A tryptophan on a helix was the most distinctive residue at this site on the target, a disulfide isomerase/thiol-disulfide oxidase from Gammaproteobacteria (possibly a single domain of it). The binder was a nanobody, numbered here sequentially along its chain. All structures and outcomes came from computation, and none was tested by experiment.

Target: MWQKMEKASWILDGKKDAPVVLYVFADPFCPYCKQFWQQARPWVESGKVQLRTLLVGVIKPESPATAAAILAAKDPAKTWHDYEASAGKMKLEVPAFIPRRR

Starting nanobody: QVQLVESGGGLVQAGGSLRLSCAVSGRTSSTTNVGWFRQAPGKEREFVATIFWSFGIPLYADSVKGRFTISRDTAKNMVFLQMNSLKIEDTALYYCAVILEGSKSSSDIEKYYAYWGQGTQVTVSS

Co-folded model of the target and the binder:
Amino acid sequence: MWQKMEKASWILDGKKDAPVVLYVFADPFCPYCKQFWQQARPWVESGKVQLRTLLVGVIKPESPATAAAILAAKDPAKTWHDYEASAGKMKLEVPAFIPRRR
Amino acid sequence: QVQLVESGGGLVQAGGSLRLSCAVSGRTSSTTNVGWFRQAPGKEREFVATIFWSFGIPLYADSVKGRFTISRDTAKNMVFLQMNSLKIEDTALYYCAVILEGSKSSSDIEKYYAYWGQGTQVTVSS
């Protein structure tokens, strides 16, 4: 499991050298994911925890396209951070195609 | 206003167990982390464990991993610290503390914890 998650496409939130690594599955429309993201800020900002976020698209019909838009951004980590900091109210440019196949 | 009351401290022989409780009254959605810190005489207060309220995810200090378990009861607004395989070095005053949303950034995680209980004494004898 751990090795498969390390190879998956995840977004870094925090410092690469933070000693505690948490893998988090997150849907852009998941309210509990946003609550956890907010709760983790002190630990991420203090440099103790890094979050490795695996975006999924399961909660709403818009979830896959929204996740794809975040992953396709010039800086996916910054885009995800800004999206969660806005409580999901930030508007995203949806790409002309969905880069993920299968 | 958030108020924290610890209980469950006491005297225990090395190798024994205790369970600490923290009643968190006045908890709001801004209460994000509930944790335990401890301070031995003549030493600085140190982090023991915290639990993220959403999903109940725990984090532990290296010195207590595998021996201590933090948990929460969302219906009762309580946090527990189960302490097994206690060592003389675990003797300390144990504080329950909470992080509220909106704390200023710091490299010191302890500074994010805004409200603190009065503490409960744990004494481990040989």

The tryptophan, W43, shared a helical surface with the target's Y32, F36, Q39, P42 and E45. Each round mutated the working design, initially the starting nanobody, and was compared with it.

## Round 1: S54Q, S106G, Y112F

Once S54Q, S106G and Y112F were made, the predicted interaction was severely undermined. In CDR2, S54 had rested against the target's F36. In CDR3, S106 had grazed the target, while Y112 lay on P42 and hydrogen-bonded to E45, which phenylalanine cannot do. The variant had no reliable pose, and no mutation could be singled out.

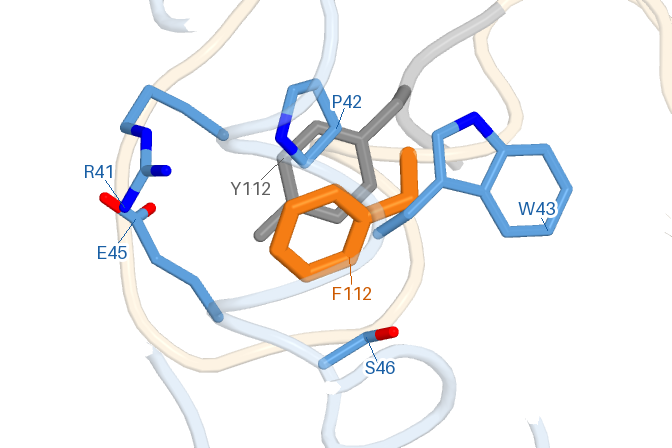
Y112F beside target P42, W43 and E45, with the old side chain gray, the new one orange and target residues blue. The close-ups each come from a single predicted structure, whose polar contacts are dashed; the text goes by what most predictions agree on, which may be fewer bonds.

## Round 2: W53F, S106D, Y113R

In the W53F, S106D, Y113R variant, the modelled interaction was greatly weakened. W53 had hydrogen-bonded to the target's Q39 through its backbone, and the other two positions made only glancing contact. Those contacts did not explain why the complex could no longer be placed with confidence.

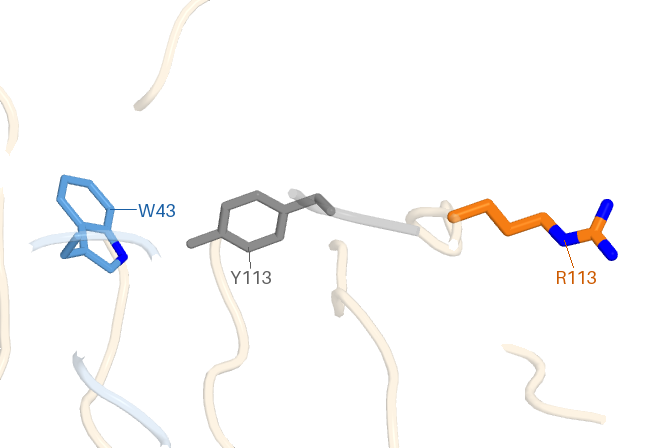
Y113R near target W43, overlaid on the earlier pose.

## Round 3: F52E, S106L, Y112I

Introduced together, F52E, S106L and Y112I were a major setback for predicted binding. F52 of CDR2 had nestled among the target's F36, Q39, A40 and W43. A charge probably suited this largely nonpolar patch poorly, though the CDR3 mutations may also have contributed.

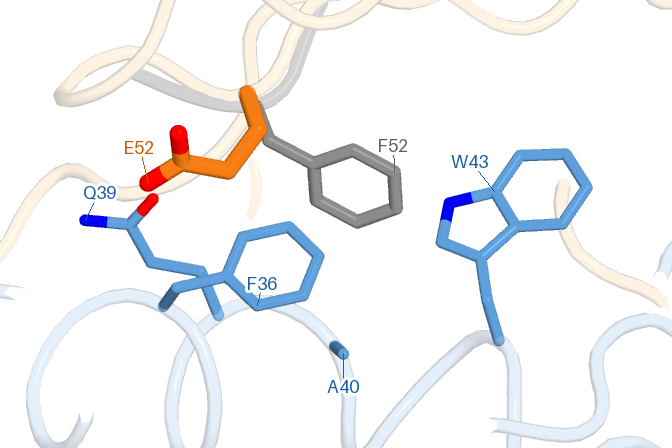
F52E among target F36, Q39, A40 and W43, overlaid on the earlier pose.

## Round 4: I109M

Carrying I109M, the modelled complex appeared far less stable than the working design. I109 of CDR3 had leaned on the target's P42 and W43, and methionine gave no dependable pose. Since both are hydrophobic, isoleucine's compact, branched shape may have mattered.

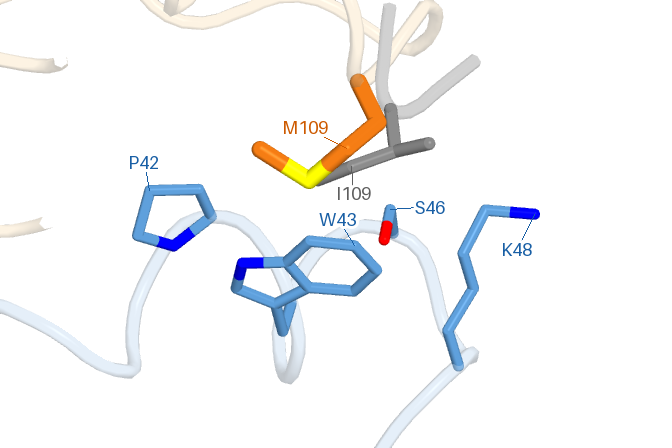
I109M beside target P42 and W43.

## Round 5: N33S, I99A, Y112P

With N33S, I99A and Y112P, the nanobody was predicted to associate less readily. In CDR1, serine lost N33's hydrogen bonds to the target's W43 and Q39 backbone. In CDR3, A99 and I109 no longer reached P42, while P112 still touched it but lacked the bond to E45. New contacts with the target's C33, E45 and K48 apparently did not compensate.

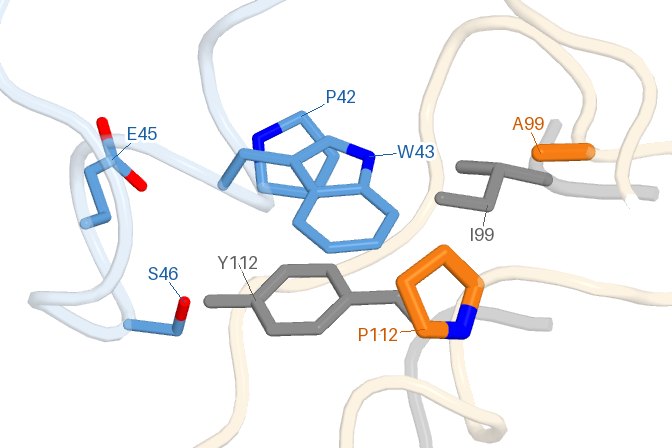
Y112P and I99A near target P42, W43 and E45.

## Round 6: F52P, Y112K, Y113R

Once F52P, Y112K and Y113R were in place, the computed interaction deteriorated sharply, leaving no credible pose. The aromatic rings that had met the target's F36, W43 and P42 were replaced together. Lost packing, added charge or a proline-distorted CDR2 could each have been responsible.

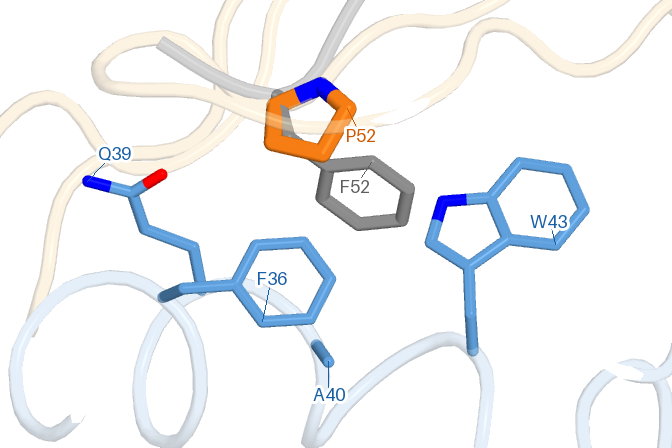
F52P among target F36, Q39, A40 and W43, overlaid on the earlier pose.

## Round 7: L59R

In the L59R variant, the predicted interaction was much weaker. L59 of CDR2 had lain against the target's W43, and arginine yielded no settled pose. A long, charged side chain probably fitted badly where leucine had covered the ring.

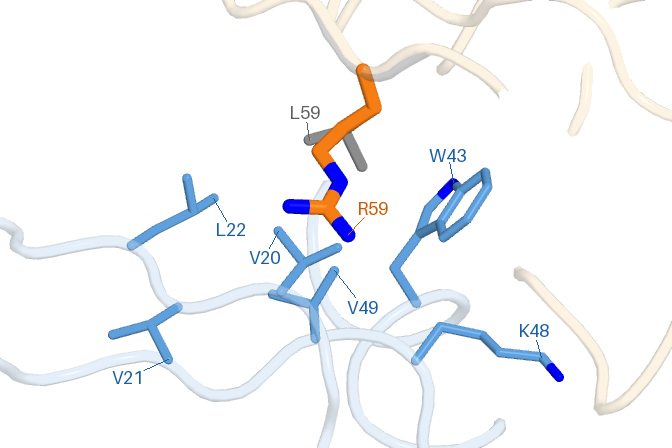
L59R near target L22, W43 and K48, overlaid on the earlier pose.

## Round 8: T50K

Introduced alone, T50K was a large setback for modelled binding. T50 of CDR2 had also sat against the target's W43. Lysine left the pose uncertain, perhaps because it brought both length and charge into a tight space.

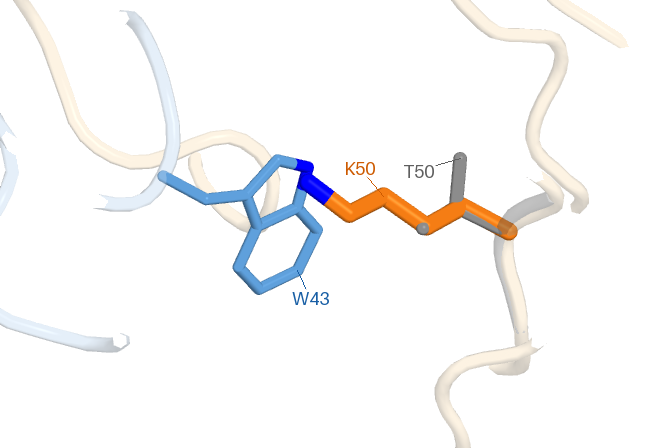
T50K beside target W43, overlaid on the earlier pose.

## Round 9: T50S, I57A, I109S

Carrying T50S, I57A and I109S, the complex appeared far less stable in the predictions. Each mutation trimmed a side chain touching the target: T50 on W43, I57 on F36, and I109 on P42 and W43. The combined loss of nonpolar surface was a likely cause.

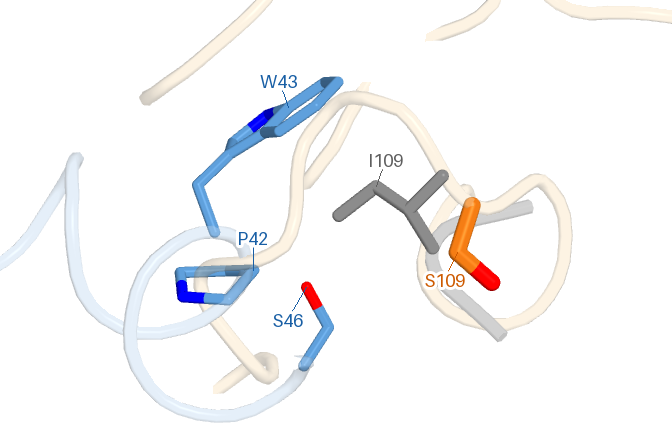
I109S near target P42 and W43, overlaid on the earlier pose.

## Round 10: F52K

With F52K, the nanobody was expected to associate far less readily. This mutation alone was enough to leave no trustworthy pose. It suggested that the space between the target's F36 and W43 needed a ring like phenylalanine's, consistent with the glutamate and proline variants.

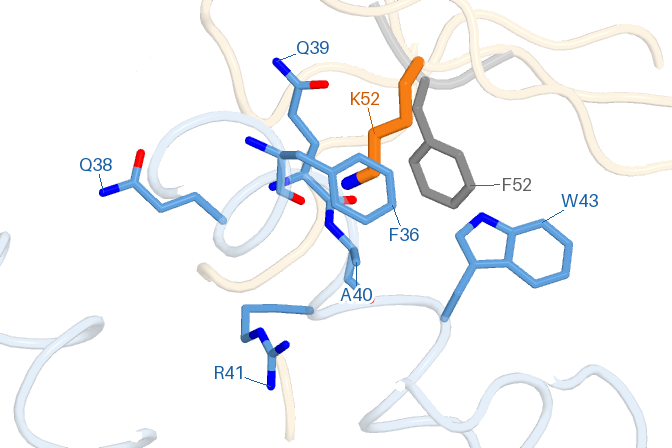
F52K among target F36, Q39, A40 and W43, overlaid on the earlier pose.

## Round 11: T32N

Once T32N was made, the predicted interaction was strengthened. The binder's T32, in CDR1, had pressed against the target's Q39, whereas asparagine only brushed it. Meanwhile F55 of CDR2 gained contact with the target's C33, so the benefit may have come indirectly from a shift in the loops. This variant became the working design.

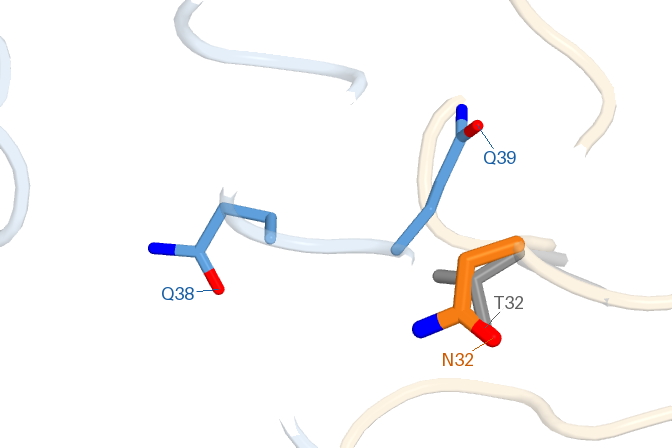
T32N beside target Q38 and Q39.

## Round 12: K104G

In the K104G variant, the modelled interaction was essentially preserved. K104 of CDR3 had only skimmed the target's E45, and glycine made no consistent contact. The opposite charges had apparently contributed little, and the mutation was not kept.

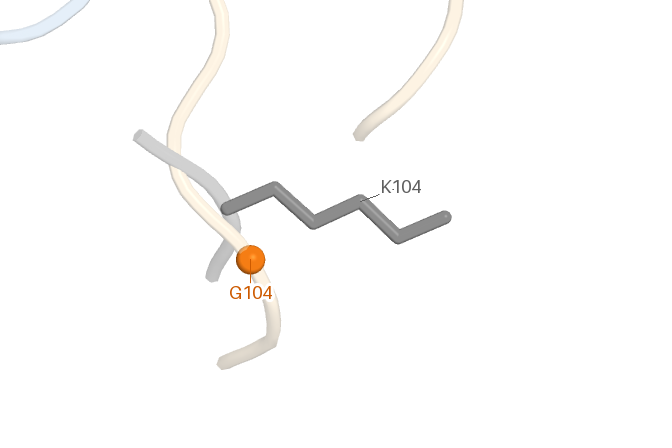
K104G, with no target residue close enough to be drawn.

## Round 13: S106W

Introduced into the working design, S106W was a setback for predicted binding. Serine had grazed the target's E45 and S46, while tryptophan grazed only S46. The large ring found nothing to pack against, though the contacts did not fully explain the decline. Serine was retained.

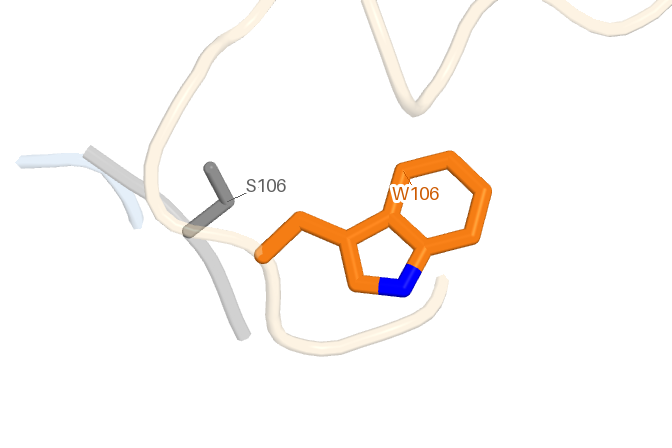
S106W, with no target residue near enough to be shown.

## Round 14: Y112M

Carrying Y112M, the modelled complex appeared more stable. In the working design, Y112 had packed only on the target's P42, but methionine reached W43 too. S105 also settled against P42, E45 and S46, while I109 left P42. A flexible nonpolar chain may have let CDR3 seat better, and the mutation was carried forward.

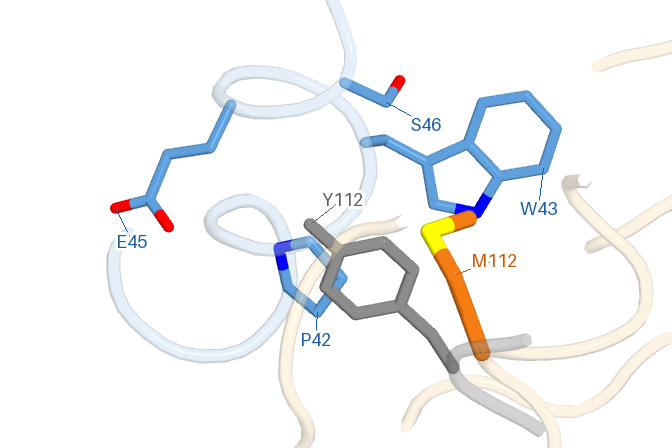
Y112M beside target P42, W43 and E45.

## Round 15: E101R, S105A, S107D

With E101R, S105A and S107D in CDR3, the nanobody was predicted to associate more readily. Position 101 made no steady contact before or after, and A105 kept serine's packing. Position 107 went from brushing the target's K48 to hydrogen-bonding it through the backbone, and aspartate's charge may also have suited that lysine. Y113 gained packing on W43, while N33 lost its bond to Q39. The mutations were kept together, their separate effects unknown.

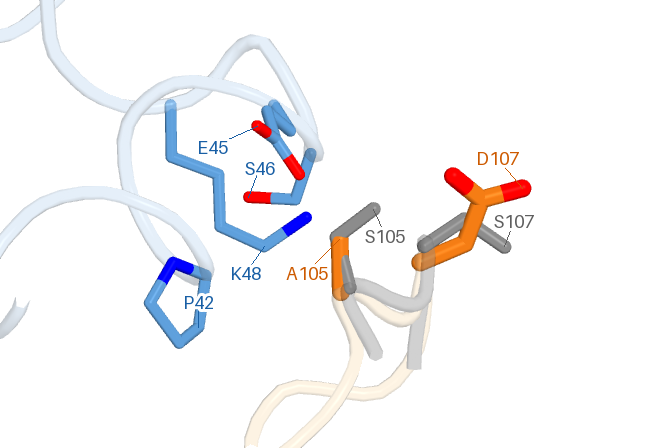
S105A and S107D near target P42, E45, S46 and K48.

## Round 16: F55M, I99A, S103T

Once F55M, I99A and S103T were made, the computed interaction was strengthened. M55 retained phenylalanine's contacts with the target's Y32, C33 and F36, and neighbouring S54 gained packing on Q35 and a hydrogen bond to the Y32 backbone. T103 packed against P42, which serine had only skimmed, perhaps thanks to its extra methyl group. Positions 99 and 33 lost their contacts with W43. All three mutations were kept, with none individually credited.

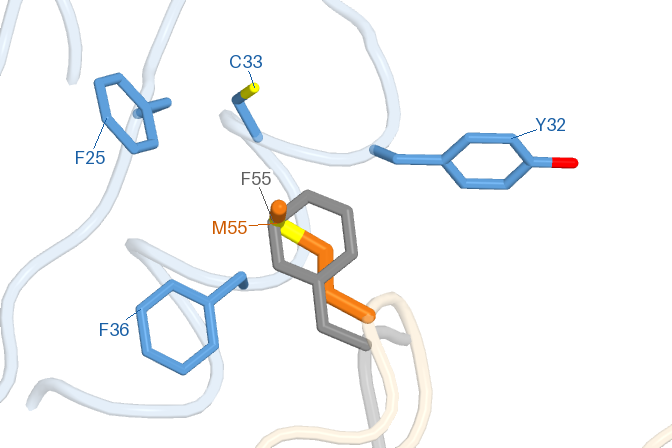
F55M beside target Y32, C33 and F36.

## What the target wanted

The best design came from round 16. It carried T32N, F55M, I99A, E101R, S103T, S105A, S107D and Y112M, and its predicted binding was far better than at the start.

Final nanobody: QVQLVESGGGLVQAGGSLRLSCAVSGRTSSTNNVGWFRQAPGKEREFVATIFWSMGIPLYADSVKGRFTISRDTAKNMVFLQMNSLKIEDTALYYCAVALRGTKASDDIEKMYAYWGQGTQVTVSS

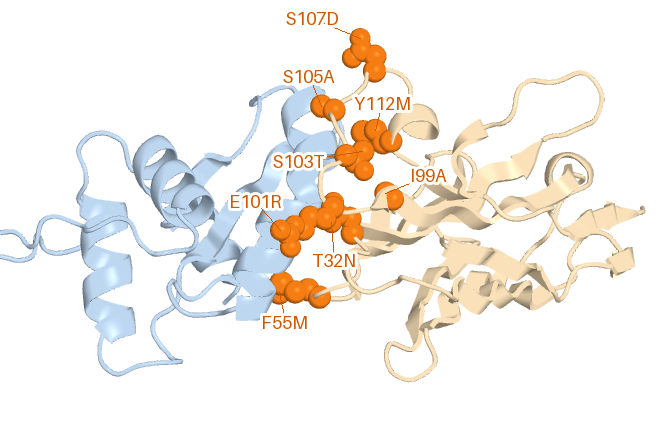
The whole final complex, with the target pale blue, the binder pale orange and the mutated side chains as orange spheres.

The predictions favored uncharged, mostly hydrophobic cover for the target's F36 and W43: aromatic F52 between them, I57 on F36, and F47, T50, L59, branched I109, flexible M112 and Y113 around W43. Small side chains at binder positions 103 and 105 lay against P42, with M55 against the target's Y32 and C33.

Polar contacts bordered this core, largely through backbone atoms, from W53 and S54 to the target's Q39 and from S106 and D107 to its K48. Asparagine was preferred to threonine at binder position 32. The predictions argued against positive charge at 50, 52 or 59, methionine at 109, tryptophan at 106, and shrinking several core side chains at once.